Interviewer: The target is an Fe-S oxidoreductase from Leucobacter, possibly just one domain: MQLGTRWRVGQPPHASVPGALLPLIAAAERQHPEASAWTLTWLEGRPRCALDDLLLVTLDGTESLRASADAPDEDDDDWLS

The starting design is a 65-residue minibinder: SKKEAIEKVLESFLKSGVITEDQLKEFKKVRGKKEMIEFLKKIRDNFKKNGYSIELRILIEYVKN

Modelled complex:
Amino acid sequence: MQLGTRWRVGQPPHASVPGALLPLIAAAERQHPEASAWTLTWLEGRPRCALDDLLLVTLDGTESLRASADAPDEDDDDWLS
Amino acid sequence: SKKEAIEKVLESFLKSGVITEDQLKEFKKVRGKKEMIEFLKKIRDNFKKNGYSIELRILIEYVKN
Repeated sequence: MQLGTRWRVGQPPHASVPGALLPLIAAAERQHPEASAWTLTWLEGRPRCALDDLLLVTLDGTESLRASADAPDEDDDDWLS
Repeated sequence: SKKEAIEKVLESFLKSGVITEDQLKEFKKVRGKKEMIEFLKKIRDNFKKNGYSIELRILIEYVKN
């Protein structure tokens, strides 16, 4: 069973991708010509598009997945509700 | 909250057989950002075996932010 939506770099993004992300997706593909695939997952009703394991594109902007994997934990918890 | 959002995702993976009920029980006891990151990394093989490595990566990044 597949719980994420996936499409290849160079193909039109999956129809479920919000239009606001399209410019960011295009920019990410130019920044990473070596990349191969996108994965879309929804958290709290918000889309998160990962370009391979390199970048995460959201409505709030673009983050590096690889650099974030090594980042220290500095922020307070909004975890505990 | 972020934990509630992650719980919903993990419940879907439980229904799909990717994780176990014991793992979801352990998740519910986790407190704090660092401990949650360690927990998600601990169950990584379940996701990798089932082809969901990127989905787990997205969850870990969601935790960090």

How does it sit?

Designer: Its fourth helix lies across the target's strands, from Thr39 and Leu43 to Arg48 and Ala50, and reaches the helix bearing Leu65 and Ser68. Its first helix meets target Leu3 and Glu44. These structures and all binding outcomes are computed predictions, with no affinity measurements behind them. Throughout, edits and bare position numbers refer to the binder, while three-letter names belong to the target unless marked otherwise.

Interviewer: What do S16E, K41F and E61H do together?

Designer: Beforehand, position 16 grazes Met1 and Leu3, 41 has no lasting contact, and 61 touches Leu65 and hydrogen-bonds to Ser68. The variant ranks higher and becomes the current lead. Binder Glu16 rests on Leu3, while binder His61 meets Leu56, Leu65 and Ser68 and hydrogen-bonds to Glu63. Position 57 loses a hydrogen bond to Leu65's backbone. Replacing an acid near Glu63 plausibly helps, though no edit is isolated.

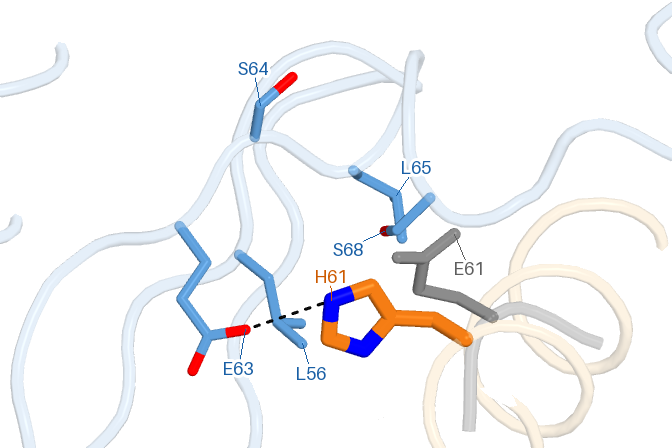
E61H beside target Leu56, Glu63, Leu65 and Ser68, with the old side chain gray, the new orange and target residues blue. Each close-up shows one of several predicted models, with close polar atoms joined by dashes; some don't hold up in repeat predictions, and the text doesn't count them.

Interviewer: What about A5V, K48W and R57Y?

Designer: Position 5 touches Glu44, 57 touches Leu65, and 48 has no partner. The ranking holds about level, so the current lead stays. The tyrosine adds Asp53, Arg66 and Ala69, but position 16 loses Leu3 and 58 loses Arg48. Gains and losses may cancel.

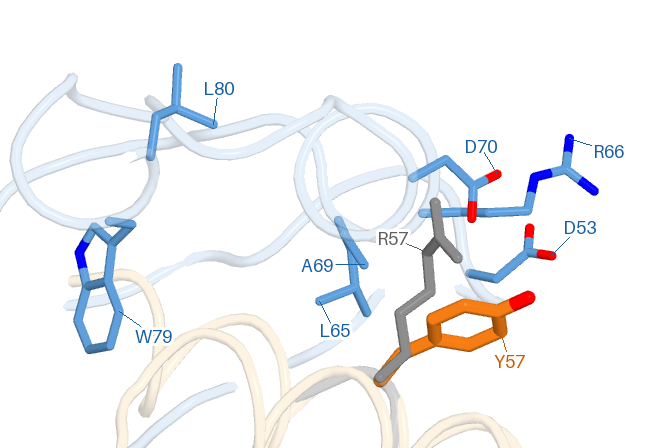
R57Y with target Asp53, Leu65, Arg66 and Ala69.

Interviewer: And A5E, K48Y and Y62V?

Designer: Positions 5 and 48 start as before, while binder Tyr62 lies against Leu43, Glu44 and Arg48, hydrogen-bonding to Glu44. This one ranks lower. Valine no longer reaches Glu44, and the new glutamate sits against that acid. Either the lost bond or charge repulsion could be responsible.

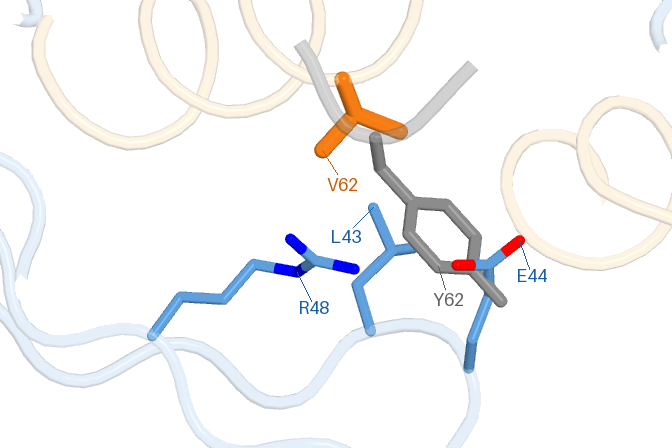
Y62V with target Leu43, Glu44 and Arg48.

Interviewer: How do S1G, L59Q and N65V fare?

Designer: Of these positions, only 59 has a firm contact, with Leu43, while 1 brushes Glu44. The variant ranks far lower, and no reliable placement emerges. A polar amide may suit Leu43 poorly, but there are no trustworthy contacts to check that against.

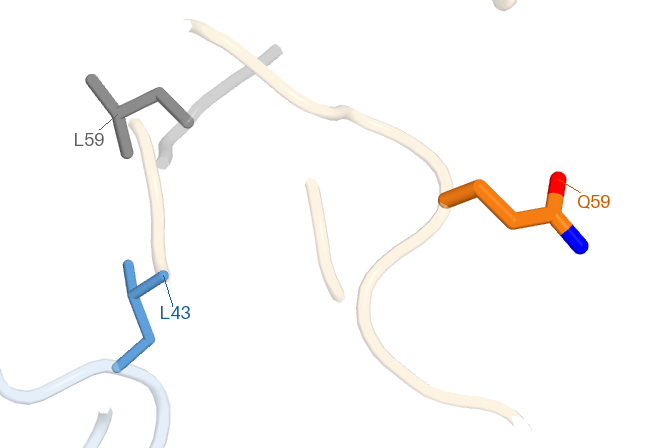
L59Q near target Leu43, with the variant laid onto the earlier design's pose.

Interviewer: Suppose the edits are F13W, G51D and Y62N?

Designer: Position 13 leans on Leu3, the backbone of 51 bonds to Arg6, and 62 bonds to Glu44. Together they rank lower. The first two contacts survive, but asparagine leaves Glu44 and bonds to Arg48, perhaps a poor exchange. Positions 16 and 57 also lose their contacts.

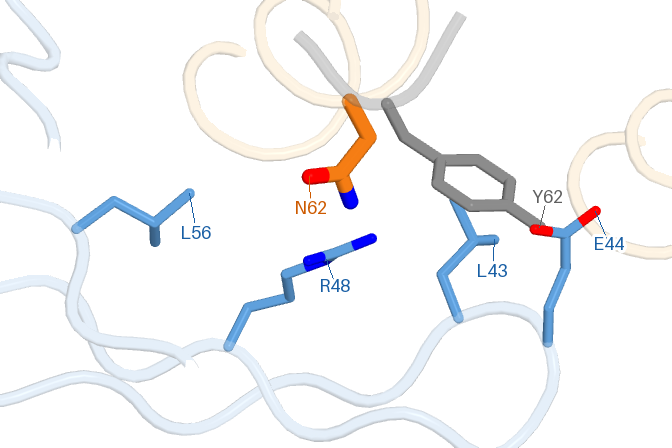
Y62N among target Leu43, Glu44, Arg48 and Leu56.

Interviewer: What happens with V9A, F13P and R57S?

Designer: Position 9 skims Leu3, Trp42 and Leu43, 13 touches Leu3, and 57 touches Leu65. The rank hardly moves. Serine keeps Leu65, while positions 13 and 16 lose Leu3 and 55 picks it up. Proline usually disrupts helices, so its tolerance suggests that this patch contributes modestly.

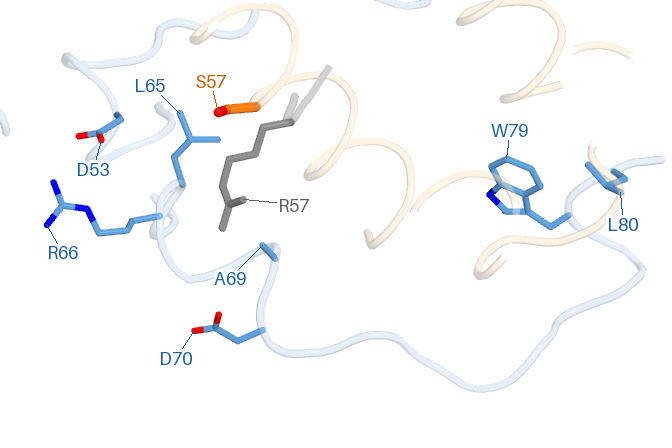
R57S near target Asp53, Leu65 and Ala69.

Interviewer: E16R, R57Q and L59M change residues touching Leu3, Leu65 and Leu43, respectively. What follows?

Designer: It ranks about level with the current lead. The first two contacts persist, while methionine has no stable partner. Apparently neither the negative charge at 16 nor the Leu43 contact from 59 is essential.

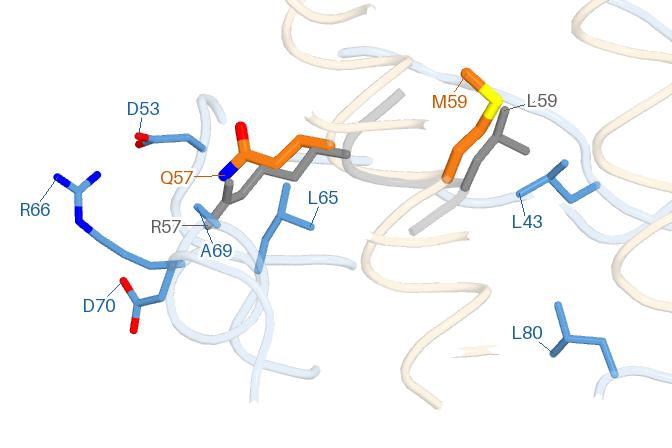
R57Q and L59M with target Leu43, Asp53 and Leu65.

Interviewer: How about F13W, L59Y and Y62F?

Designer: The originals cover Leu3, Leu43 and the patch around Glu44. This combination ranks far lower, without a dependable bound arrangement. Phenylalanine lacks the hydroxyl for bonding to Glu44, and tyrosine may crowd position 59, but both explanations are conjecture.

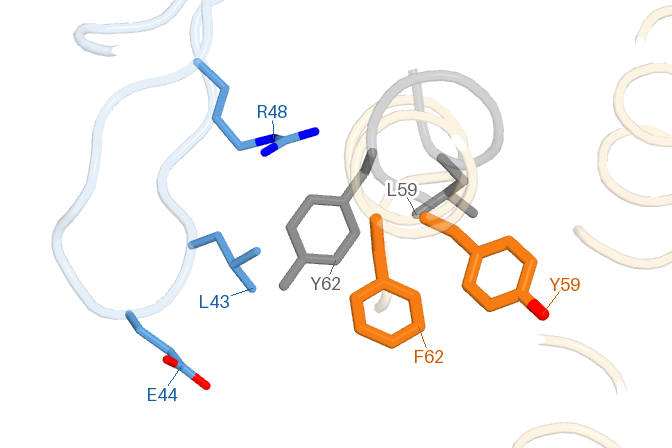
Y62F and L59Y with target Leu43, Glu44 and Arg48.

Interviewer: Where do S12E, I54Q and H61R land?

Designer: Position 12 touches Leu3, 54 spans Thr39 and Asp53, and 61 nestles among Leu56, Glu63, Leu65 and Ser68. The variant ranks lower, and the binder shifts. Arginine forms a salt bridge with Glu63 and bonds to Ser68 and Ser64's backbone, but leaves Leu56, while glutamine loses Asp53. Fit may matter more here than added polar bonds.

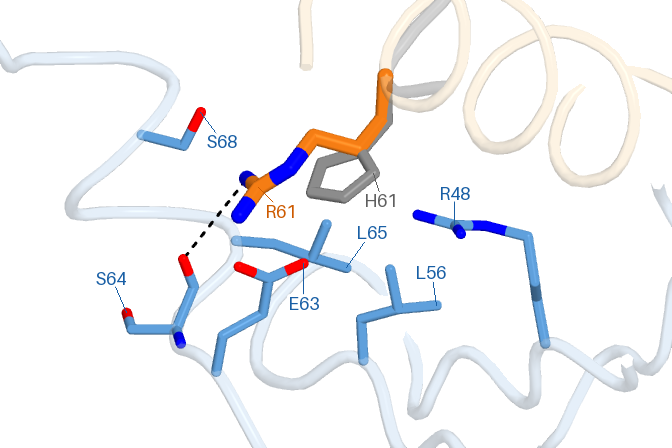
H61R near target Leu56, Glu63, Ser64 and Ser68, with the old binder laid onto the new pose.

Interviewer: What of L59A, I60V and K64I?

Designer: Position 59 touches Leu43, 60 has no regular partner, and 64 bonds to Ser68's backbone. The ranking is essentially unchanged. None of the replacements holds a contact, suggesting that the lost interactions add little in this design.

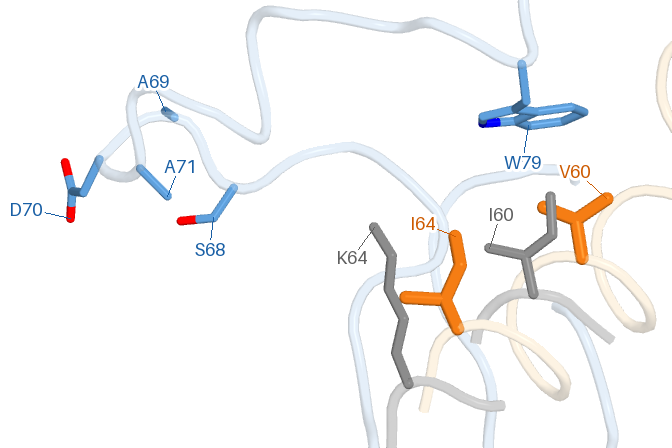
K64I and I60V near target Ser68, Ala69 and Asp70.

Interviewer: And V9Q, R57L and K64R?

Designer: Position 9 only skims Leu3, Trp42 and Leu43, 57 meets Leu65, and 64 holds Ser68. This variant ranks far higher and becomes the current lead. Binder Gln9 bonds to Trp42's backbone and rests on Leu43. Binder Leu57 fits against Asp53, Leu65, Ser68 and Ala69, and binder Arg64 bonds to the backbones of Asp70 and Ala71. Position 41 also gains Pro72. Backbone bonds and snug packing probably share the credit.

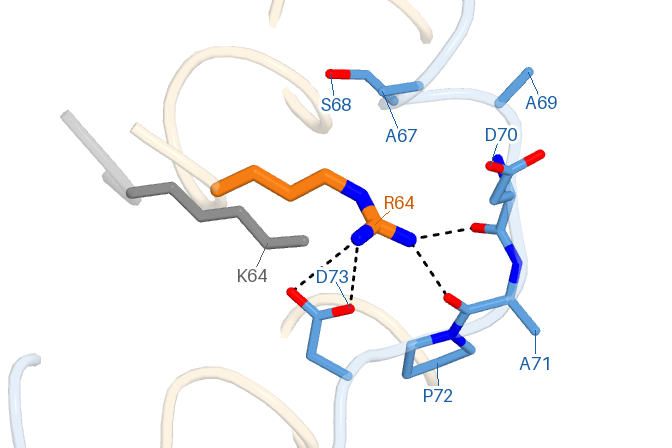
K64R beside target Ser68, Asp70, Ala71 and Pro72.

Interviewer: From there, what do K33I, G51Q and Y62V give?

Designer: Position 33 has no settled contact, the backbone of 51 bonds to Arg6, and 62 still spans Leu43, Glu44 and Arg48. The result ranks far lower. Valine retains only Arg48, and the new glutamine touches Leu3 and Arg6 without that backbone bond. Position 9's bond to Trp42 and 55's salt bridge with Arg6 disappear too, suggesting a widespread loosening.

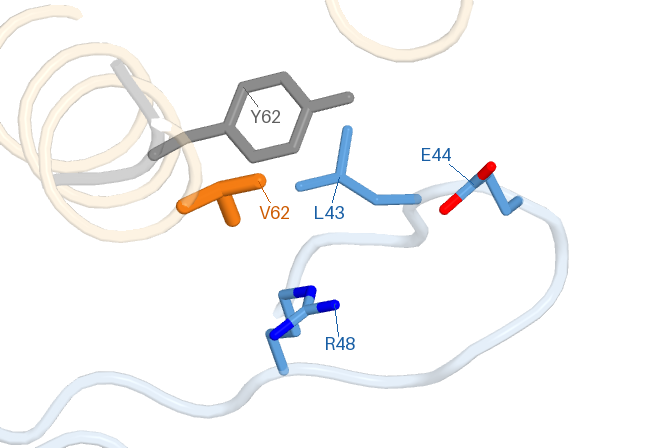
Y62V beside target Leu43, Glu44 and Arg48.

Interviewer: What about F41K, L57R and H61E, which restore starting residues?

Designer: Position 41 now touches Asp70 and Pro72, 57 lies between Asp53 and the target's helix, and 61 bonds to Glu63 and Ser68. Reverting them ranks lower. Lysine loses the loop, arginine keeps only Leu65, and glutamate sits close to Glu63. Reduced packing and repulsion are both plausible costs.

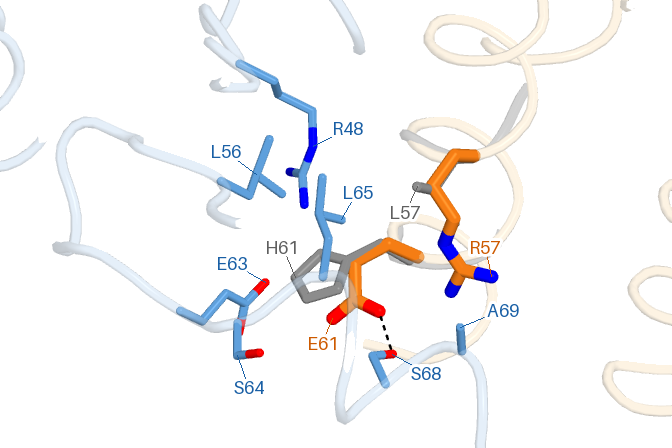
H61E and L57R with target Leu56, Glu63, Leu65 and Ser68.

Interviewer: How do E16T, Y62Q and R64K compare?

Designer: Position 16 touches Leu3, 62 bonds to Glu44, and 64 bonds to Asp70 and Ala71. They rank lower than the current lead. Threonine keeps Leu3, and lysine finds backbone partners in Ala67 and Asp70. Glutamine trades Glu44 for a bond to Arg48, echoing the asparagine variant, so I suspect position 62.

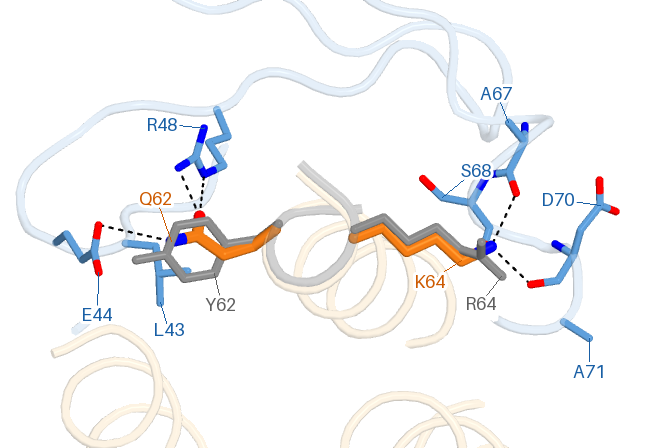
R64K and Y62Q with target Glu44, Arg48, Ala67 and Asp70.

Interviewer: What comes of K34P, E38Q and E55D?

Designer: Position 34 brushes Asp75 and Asp76, and 38 lacks a partner. Binder Glu55 lies on Gly4, Thr39 and Thr41 and forms a salt bridge with Arg6. The variant ranks far lower, with its placement unresolved. Proline could disturb the third helix, or aspartate could be too short, but no contacts distinguish these possibilities.

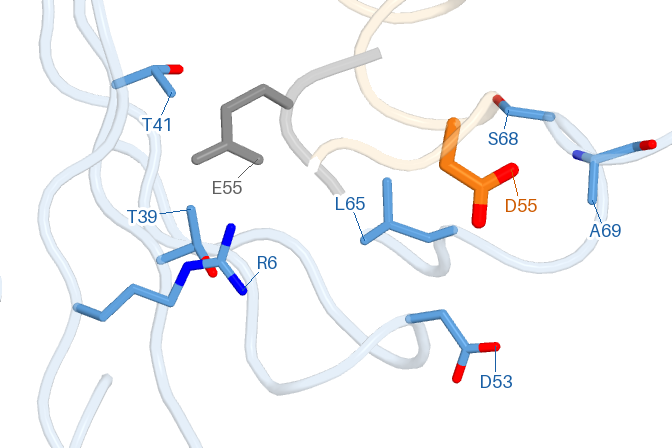
E55D near target Arg6, Thr39 and Thr41, with the variant laid onto the earlier design's pose.

Interviewer: And Q9N, E16Q and E55M?

Designer: Position 9 bonds to Trp42, 16 touches Leu3, and 55 pairs with Arg6. This set ranks lower. Asparagine loses the Trp42 bond, probably because it is one carbon shorter, and 16 leaves Leu3. Methionine preserves the packing at 55 but cannot form a salt bridge. Any of these losses might contribute.

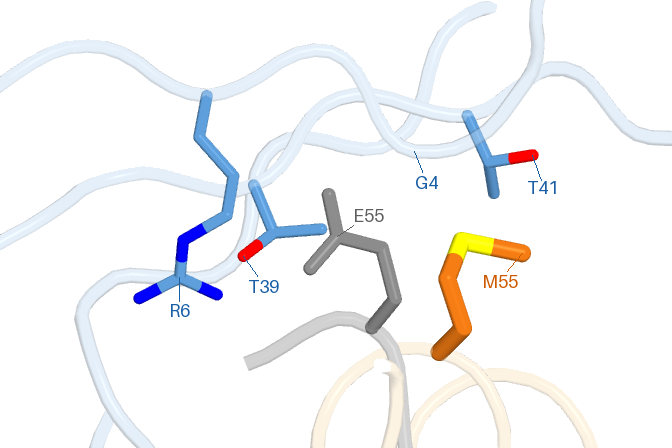
E55M among target Gly4, Arg6, Thr39 and Thr41.

Interviewer: What do K8L, E16M and L57N do?

Designer: Position 8 has no persistent contact, 16 meets Leu3, and 57 covers Asp53, Leu65, Ser68 and Ala69. The edits leave the design ranking lower. Asparagine retains only Leu65, methionine loses Leu3, and 61 loses its Ser68 bond. A small polar residue probably fills the space at 57 less well.

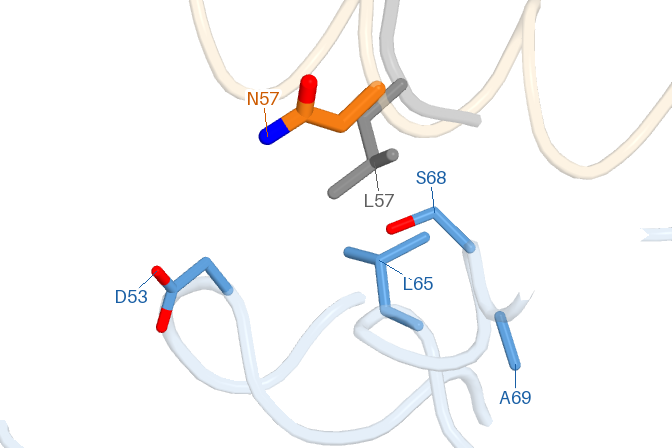
L57N with target Asp53, Leu65, Ser68 and Ala69.

Interviewer: How about A5I, E38D and L57M?

Designer: Position 5 grazes Leu43 and Glu44, 38 has no partner, and 57 occupies that same patch. This also ranks lower. Isoleucine settles against Leu43 and Glu44, but methionine misses Ser68 and Ala69. Position 61's bond to Ser68, 62's contact with Arg48 and 64's bond to Asp70 also go. Leucine's branched shape may matter beyond its hydrophobicity.

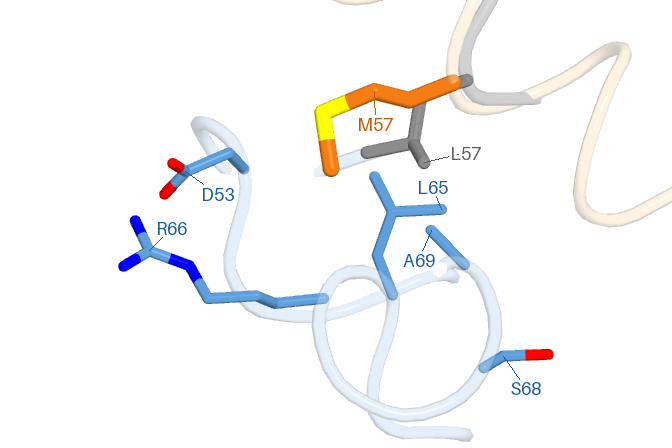
L57M beside target Asp53, Leu65, Ser68 and Ala69.

Interviewer: What happens with V30A, E55Q and Y62R?

Designer: Position 30 has no stable contact, 55 pairs with Arg6, and 62 hydrogen-bonds to Glu44. The variant ranks far higher and becomes the current lead. Binder Arg62 lies against Leu43 and forms a salt bridge with Glu44, despite the positive Arg48 nearby. Binder Gln55 leaves Arg6 and bonds to Leu3's backbone, and 51 loses its Arg6 bond too. The new interactions plausibly outweigh those losses, though their separate contributions are unknown.

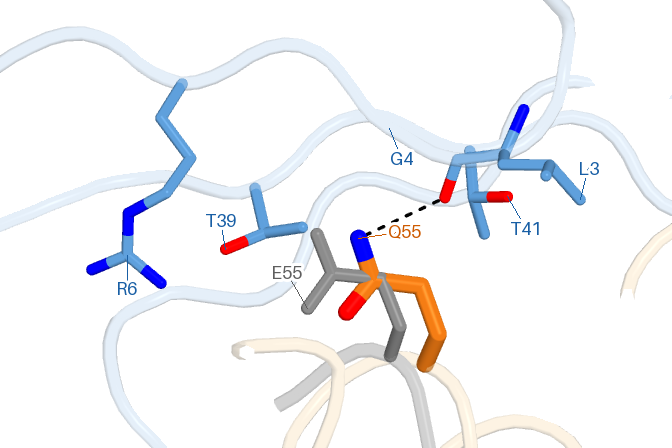
E55Q with target Leu3, Gly4, Arg6, Thr39 and Thr41.

Interviewer: Which design ranks highest overall?

Designer: That one, with this sequence: SKKEAIEKQLESFLKEGVITEDQLKEFKKARGKKEMIEFLFKIRDNFKKNGYSIQLLILIHRVRN

It carries V9Q, S16E, V30A, K41F, E55Q, R57L, E61H, Y62R and K64R. It ranks far higher than the start, and its interface is predicted with confidence.

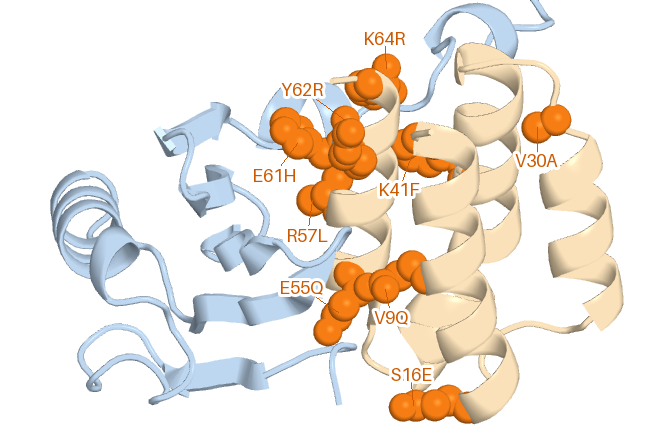
The final complex, with the target pale blue, the binder pale orange and side chains that differ from the start as orange spheres.

Interviewer: So what does this target want from a binder?

Designer: The predictions favor an interface carried by the fourth helix, although edits always come in groups, so each preference is an inference. Isoleucines at 54 and 58 cover the strands, with 58 never varied. Leucine at 57 fits against the target's helix, and histidine at 61 combines packing on Leu56 with bonds to Glu63 and Ser68. Position 62 favors a long hydrogen-bond donor that reaches Glu44, with arginine in the highest-ranking design.

Around that core, the predictions favor side chains that reach the target's backbone: glutamine at 9 for Trp42, glutamine at 55 for Leu3, and arginine at 64 for Asp70. Phenylalanine at 41 covers the neighboring loop.

They disfavor variants that lose Glu44 from position 62, put glutamate or arginine at 61, replace leucine at 57, or shorten glutamine at 9. The same goes for aspartate or methionine at 55, although the Arg6 salt bridge is dispensable. Position 59 tolerates alanine or methionine, while variants with glutamine or tyrosine there rank far lower.